What a Binder Needs to Hold the First Helix of a DUF6455 Protein

What does it take to hold on to a small helical protein by its front end? Our target is a DUF6455 domain-containing protein from Rhodobacterales, and our binder is an antibody Fv with a heavy chain (HC) and a light chain (LC). Every structure here, and every gain, loss or draw, is a computer's estimate and not a laboratory measurement.

Target: MGFLSYFQRLDRAGRLFNGMADRMGVDVRADNGSEAGVAAYRGALMRCANCARPETCAGWQVEHHTAAAPPDYCRNRDVLEAMMRS
Starting binder: VH: EVQLLESGGGVVQPGGSLRLSCAASGFTSKTFANNWVRQAPGRGLEWVSAILRSTGLPYYADSVKGRFTISRDNSKNTLYLQMNSLRAEDTAVYYCAKSETIGDSDDDPGAIIYWGQGTLVTVSS VL: DIVMTQSPLSLPVTPGEPASISCRSSQSLLDSDGDNWLDWYLQKPGQSPQLLIYLASNRFSGVPDRFSGSGSGTDFTLKISRVEAEDVGVYYCMQGMQLPLTFGQGTRLEIK

Backbone model:
Amino acid sequence: MGFLSYFQRLDRAGRLFNGMADRMGVDVRADNGSEAGVAAYRGALMRCANCARPETCAGWQVEHHTAAAPPDYCRNRDVLEAMMRS
Amino acid sequence: EVQLLESGGGVVQPGGSLRLSCAASGFTSKTFANNWVRQAPGRGLEWVSAILRSTGLPYYADSVKGRFTISRDNSKNTLYLQMNSLRAEDTAVYYCAKSETIGDSDDDPGAIIYWGQGTLVTVSS
Amino acid sequence: DIVMTQSPLSLPVTPGEPASISCRSSQSLLDSDGDNWLDWYLQKPGQSPQLLIYLASNRFSGVPDRFSGSGSGTDFTLKISRVEAEDVGVYYCMQGMQLPLTFGQGTRLEIK
Repeated sequence: MGFLSYFQRLDRAGRLFNGMADRMGVDVRADNGSEAGVAAYRGALMRCANCARPETCAGWQVEHHTAAAPPDYCRNRDVLEAMMRS
Repeated sequence: EVQLLESGGGVVQPGGSLRLSCAASGFTSKTFANNWVRQAPGRGLEWVSAILRSTGLPYYADSVKGRFTISRDNSKNTLYLQMNSLRAEDTAVYYCAKSETIGDSDDDPGAIIYWGQGTLVTVSS
Repeated sequence: DIVMTQSPLSLPVTPGEPASISCRSSQSLLDSDGDNWLDWYLQKPGQSPQLLIYLASNRFSGVPDRFSGSGSGTDFTLKISRVEAEDVGVYYCMQGMQLPLTFGQGTRLEIK
């Protein structure tokens, strides 16, 4: 995979992760976070970038304007639930 | 139509600082990254830094890491490059440039498409 | 870093004649999907770079069909079938395979 394609994949991952966080009421801004928070955000983006179900995730978000938890297949469930507790 | 306009270049002594700005206008729904690319006088192009649109995460060439900081203000549609600890080898025209998807799908290929006019930074004692 | 090497560095041409520019990369630019992450840019005198060819062989919108790109892996070629006066400038190849994004040193095309 070329790195410009990688940037496009990371941009989509950012939109999906941020969209999921918004539905859960979680603020995930990377540019104001601690070093640990930025590392967690980068890790979450890598998991979304390697997600097998990005269209399914996008479609789910269209249909769910709020949510208490991400869908079952989301590899970022633990990160998102931890961010909700803070 | 997308237009990019750099500003903030000038003459500065080694060790000094400058902040470059890039004001964008026009519709840019396909942008996935904003870049700084520089060109030393009479020399080729060198990629310097990028910031991803959706995440705000920055990336840097090794030659500028720790000295330069890319940032943005989405409310002003403006990209910035804070340049500290400037060296003679940083003398160049600095372009801002947008990477965009060519096509309507997120899976379509992307490239650096829109470039500003450039702003000259001269680091001289 | 992926090193991009262009040849020739200076290319005087007679108007109406063909021109050919070579670009070689120190590592393969072919990804697992079969795409070659090699772009071509033209910088006309006093202007910013403009995209000509992306993914080795695709002409960008508005680029005349006298420009064509070919090659795969590490060896790429830009061809101009009939050089016109407006084609004068410096041509750069750029790899999009990995960071840092890197450019060839440029090929200066001139009318002789």

Residues are numbered straight along each chain. How does the starting design sit? The target offers an opening loop, G2 to S5, then a helix running from Y6, with a second helix, V38 to L45, alongside. HC covers the helices: F32, A50, L52 and Y59 gather around target F7 and L10, S54 bonds with D11, T55 and L57 lean on Y41 and L45, and the acidic D106 and D107 pair with target R15 and R12. LC takes the loop, with W37 on G2, L4 and S5, L101 on L4, and L99 reaching F7.

Start with charge. HC D106Q removes the acid that forms a salt bridge with target R15, while LC M97T changes a residue with no steady contact. Tell me plainly, do these substitutions help or harm binding? Neither, really: binding is predicted to stay about level, and the starting design remains the current lead. Q106 still hydrogen-bonds to R15 and lies against it, and T97 only grazes Y6. A polar side chain can probably stand in for the acid here.

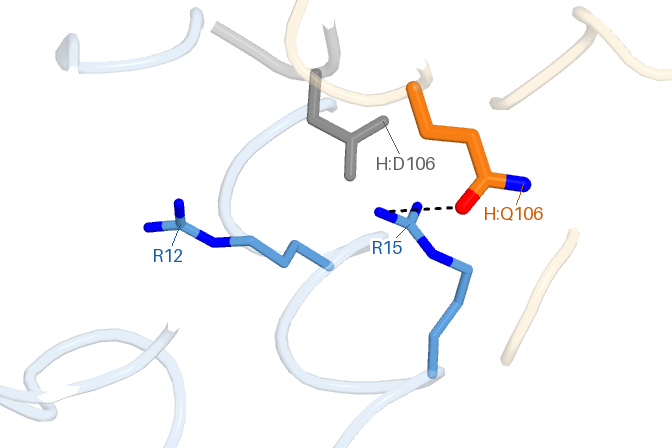
HC D106Q beside target R12 and R15, with the old side chain gray, the new one orange and the target's residues blue. Here and below, any dashes link polar atoms that lie close in one sampled model; the text follows the consensus of the predictions, so the two can differ.

Now the greasy side of HC. L57M replaces a leucine resting on target Y41, R42 and L45, and Y59P replaces a tyrosine resting on F7 and L10. I would appreciate your view: does this pair make the binder stick better? No, binding is predicted to be far worse, and the lead stands. The model offers no trustworthy placement, so there are no new contacts to read. Methionine is still greasy, so losing the tyrosine's aromatic ring may matter more, but the two are not separated.

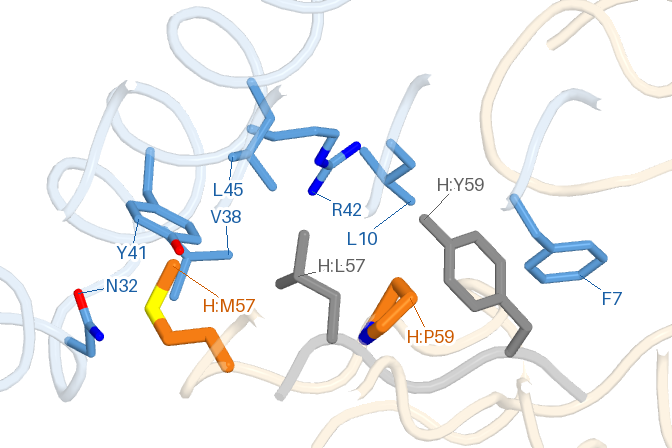
HC L57M and Y59P near target F7, L10, N32, V38, Y41, R42 and L45.

Next, three substitutions together: HC P109G, where proline only brushes target Q8; LC L99G, which gives up a leucine on F7; and LC L101Y, which replaces a leucine on L4. Can they be regarded as beneficial? Yes, binding is predicted to improve, and this design becomes the current lead. Y101 now lies on F7 and hydrogen-bonds to S5 and to the backbone of F7, while G99 and G109 make only slight contact. Tyrosine's mix of ring and hydroxyl plausibly suits this spot, though the trio shares the credit.

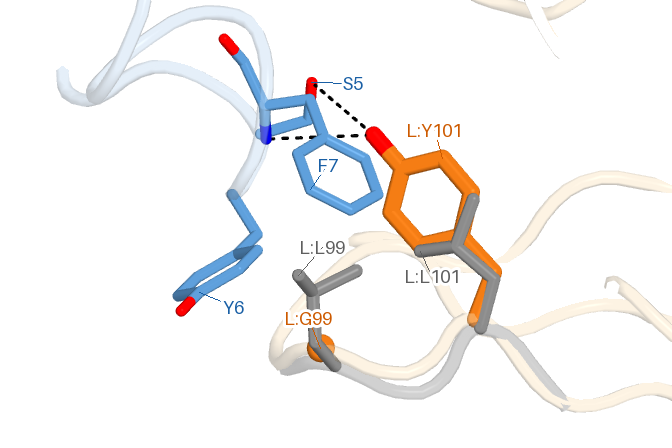
LC L101Y and L99G near target S5, Y6 and F7, with the old binder laid onto the new pose.

HC S54 is small and busy: it bonds with target D11 and N18 and nestles against G14 and R15. HC G110 gives Q8 a backbone hydrogen bond. Assume S54R and G110A were introduced. Is binding predicted to drop? Yes, and by a large margin, so the lead is unchanged. The complex cannot be placed with any confidence. Arginine is bulky and carries the same charge as nearby R15, a likely source of trouble, though G110A may contribute.

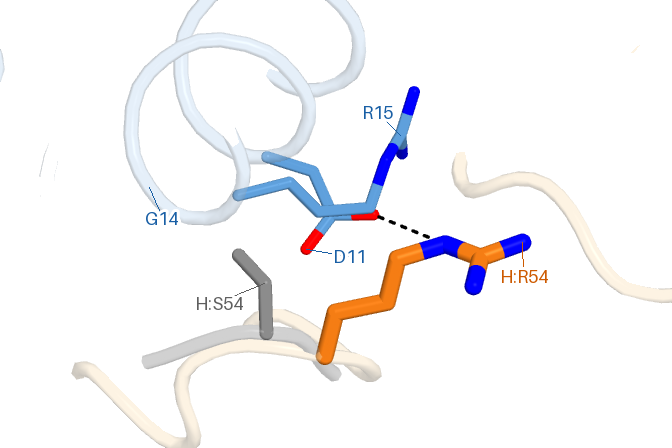
HC S54R near target D11, G14 and R15.

Turn to the opening loop. LC W37 lies along target F3, L4 and S5, while LC L55 has no steady contact. Which direction does binding move with W37Y and L55I? Upward, by prediction, and this design becomes the current lead. Y37 keeps the same neighbors and adds a hydrogen bond to the backbone of L4. I55 now rests on F3, as does D35, although D33 loses its hold there. A ring with a hydroxyl probably serves this stretch well, but the two substitutions are not told apart.

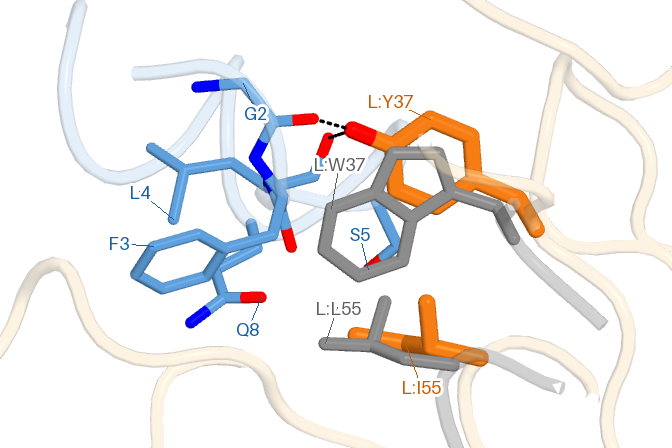
LC W37Y and L55I near target G2, F3, L4, S5 and Q8.

What about reversing a charge? HC D107 now lightly touches several target residues, R12 and R15 among them. D107K comes with HC G56L, at a position without steady contact, and LC Y101F, which removes the hydroxyl that bonds with S5 and the F7 backbone. Does this set reduce binding? Yes, it is predicted to, and the lead stays put. K107 finds a salt bridge with E55 and a backbone bond to F3, and F101 keeps its place on F7 and adds Y6. Placing a positive charge in arginine territory may outweigh those gains, but the blame cannot be divided.

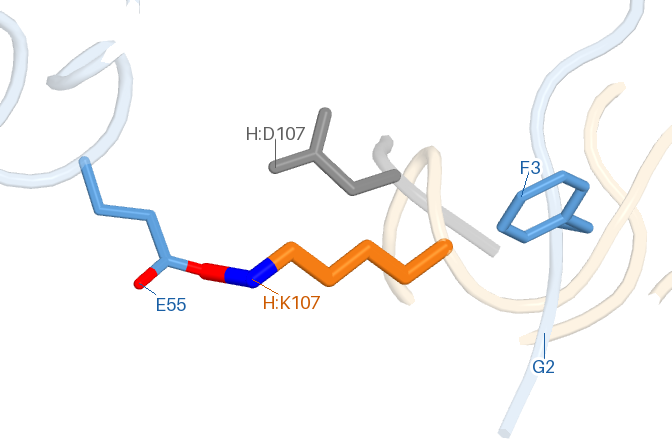
HC D107K near target G2, F3 and E55, with the old binder laid onto the new pose.

HC L52 sits on target F7 and L10, and HC G56 touches nothing steadily. Tell me plainly, do L52Y and G56N help or harm? They harm: predicted binding falls a long way, and the lead is kept. No reliable pose emerges. A larger, more polar tyrosine may not fit where leucine did, but asparagine at 56 remains a possible culprit.

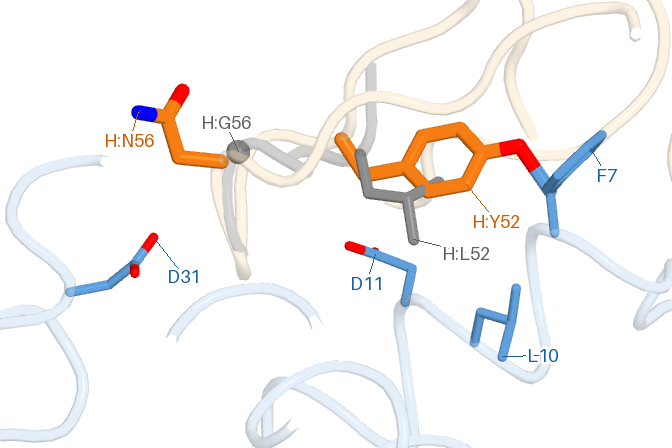
HC L52Y and G56N near target F7, L10, D11 and D31.

HC F32 leans on target F7, Q8 and D11, and LC G96 shares a backbone-to-backbone hydrogen bond with Y6. Would F32L with G96W make the binder stick better? No, binding is predicted to be much worse, and the lead remains. Again the model cannot settle on a pose. One substitution gives up an aromatic ring and the other puts great bulk where there was none. Either could be responsible.

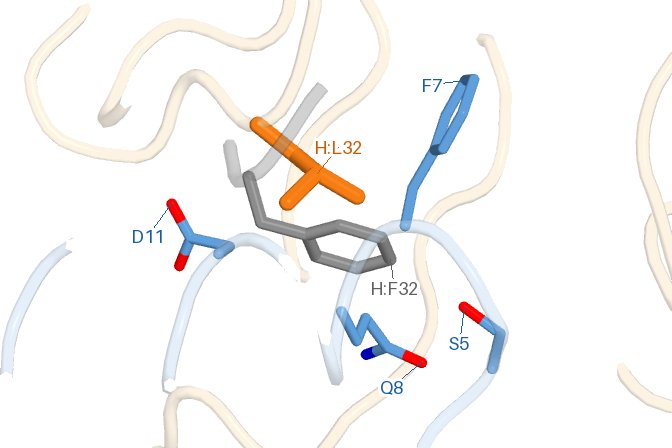
HC F32L near target S5, F7, Q8 and D11.

Suppose LC Y101, with its bonds to S5 and the F7 backbone, becomes leucine again, and HC G109, which lightly meets F3 and Q8, returns to proline. Can Y101L and G109P be regarded as beneficial? No, they are inconsequential by prediction, and the lead is retained. L101 loses the hydrogen bonds but still rests on F7, and P109 grazes Q8. Perhaps greasy contact with F7 does much of the work, or perhaps the two changes offset each other.

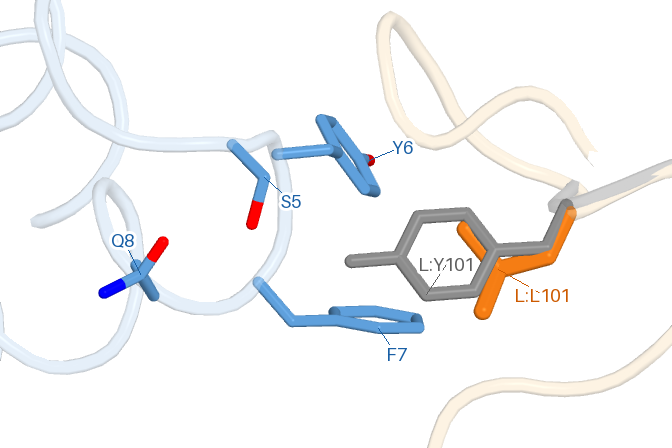
LC Y101L near target S5, Y6, F7 and Q8.

Return to HC S54 and its bonds to D11 and N18, this time with a gentler change, S54T, alongside LC D35I, where the aspartate rests on target F3. Is binding predicted to drop? No, it is predicted to stay about level, and the lead does not change. T54 keeps bonds to D11 and its place by G14 and R15 but loses N18; I35 stays on F3. Threonine keeps the hydroxyl and adds little bulk, which probably explains the tolerance.

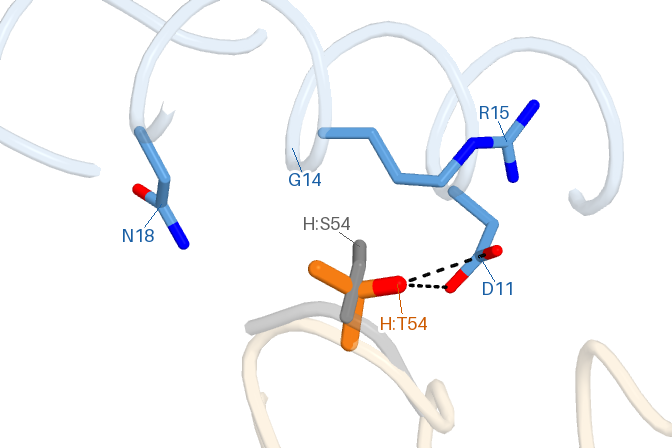
HC S54T near target D11, G14, R15 and N18.

Now put a charge among the greasy residues. HC L52K replaces the leucine on F7 and L10, HC T55N replaces a threonine on G14, Y41 and L45, and LC M97Y replaces a methionine that skims Y6 and R9. Which direction does binding move? Sharply downward, by prediction, so the lead holds. No dependable pose is found. Lysine's charge is a poor match for F7 and L10, the likeliest reason, though three changes are tangled together.

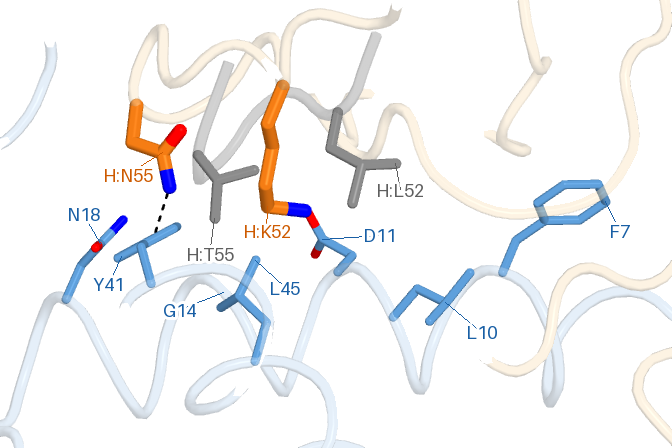
HC T55N and L52K near target F7, L10, D11, G14, N18, Y41 and L45.

How much do the contacts with F3 matter? LC D35S and I55N both alter residues resting on it, while HC T101A changes one that lightly meets Q8. Does this set reduce binding? No, predicted binding holds about level, and the lead stays. S35 and N55 touch F3 only faintly and A101 still meets Q8, but LC D33 moves onto F3 and the backbone of HC D106 bonds to Q8. These new contacts may make up the difference.

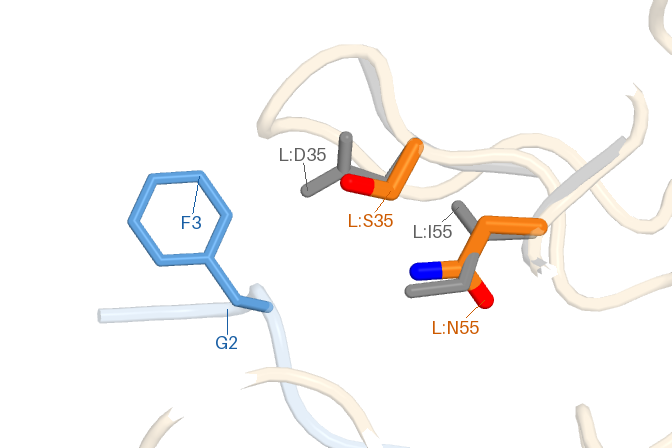
LC D35S and I55N near target G2 and F3.

HC D106 comes up again, now lying against R15, and so does LC G99, which lightly touches Y6. Tell me plainly, do D106F and G99R help or harm? They harm, with a large predicted loss, and the lead is unchanged. The pose cannot be trusted. Glutamine at 106 held level earlier, so lost charge alone is a weak explanation; the added bulk at one or both positions seems likelier.

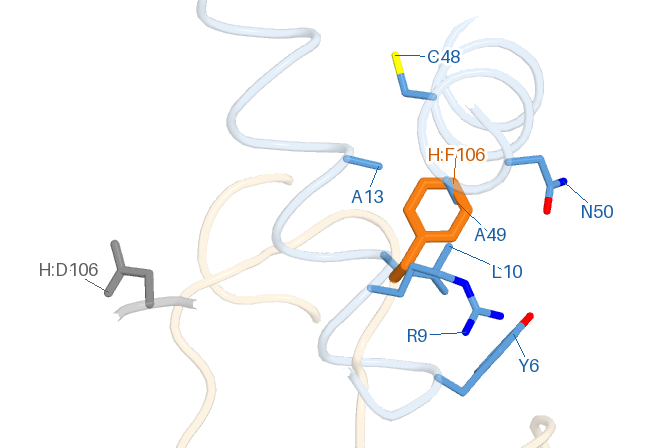
HC D106F near target Y6, R9, L10, A13, C48, A49 and N50, with the variant laid onto the earlier design's pose.

HC A50 is a small residue resting on target F7, and HC A111 has no steady contact. Do A50L and A111G make the binder stick better? Yes, binding is predicted to improve, and this design becomes the current lead. L50 stays on F7, G111 still touches nothing steadily, and LC Y101 now also rests on S5. A larger greasy side chain probably gives F7 a better partner, though the share due to A111G is unknown.

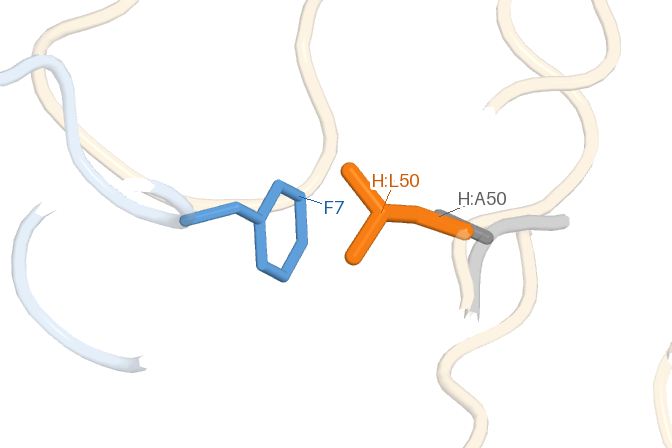
HC A50L near target F7.

One more set: HC L52M, where leucine now rests on L10 and D11; LC Q98K, which skims Y6; and LC Y101F, which again removes the hydroxyl bonding with S5 and the F7 backbone. Can they be regarded as beneficial? No, they are detrimental, with a large predicted loss, and the lead survives. M52 touches F7, L10 and D11, and F101 keeps F7, but the hydrogen bonds of Y101 are gone, as are the HC R53 backbone bond to D11 and the T55 contact with G14. Those losses may contribute, yet they hardly explain so large a fall.

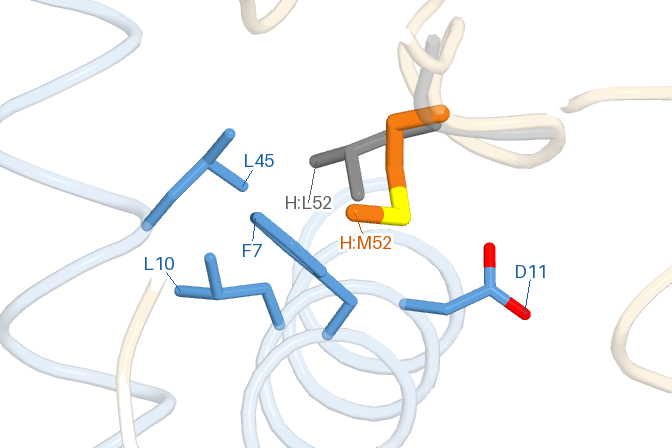
HC L52M near target F7, L10, D11 and L45.

So the best design overall is the one carrying HC A50L, P109G and A111G with LC W37Y, L55I, L99G and L101Y. It is predicted to bind far better than the start, and its modelled interface earns moderate confidence.

Best design: VH: EVQLLESGGGVVQPGGSLRLSCAASGFTSKTFANNWVRQAPGRGLEWVSLILRSTGLPYYADSVKGRFTISRDNSKNTLYLQMNSLRAEDTAVYYCAKSETIGDSDDDGGGIIYWGQGTLVTVSS VL: DIVMTQSPLSLPVTPGEPASISCRSSQSLLDSDGDNYLDWYLQKPGQSPQLLIYIASNRFSGVPDRFSGSGSGTDFTLKISRVEAEDVGVYYCMQGMQGPYTFGQGTRLEIK

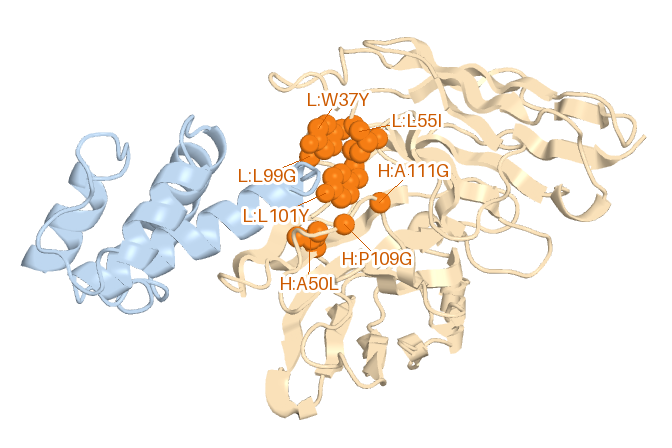
The whole final complex, target pale blue and binder pale orange, with the side chains that differ from the start as orange spheres.

What, then, does this target want from a binder? The predictions favor greasy side chains over F7 and L10: leucine at HC 50 and 52, and tyrosine at HC 59. Every replacement tried at 52 came with a large predicted loss, always in company. HC 54 wants a small hydroxyl residue near D11; threonine is tolerated, while arginine is best avoided. Near R12 and R15, keep HC 107 acidic; HC 106 accepts glutamine, but phenylalanine came with a heavy loss. On the loop, tyrosine suits LC 37 and LC 101, though leucine at 101 also held level, so its hydroxyl is not proven essential. LC 35 and 55, beside F3, are forgiving. Finally, be wary of bulk at LC 96 and 99, where glycine serves the lead. Most of these substitutions traveled together, so treat each lesson as a lead to test one change at a time.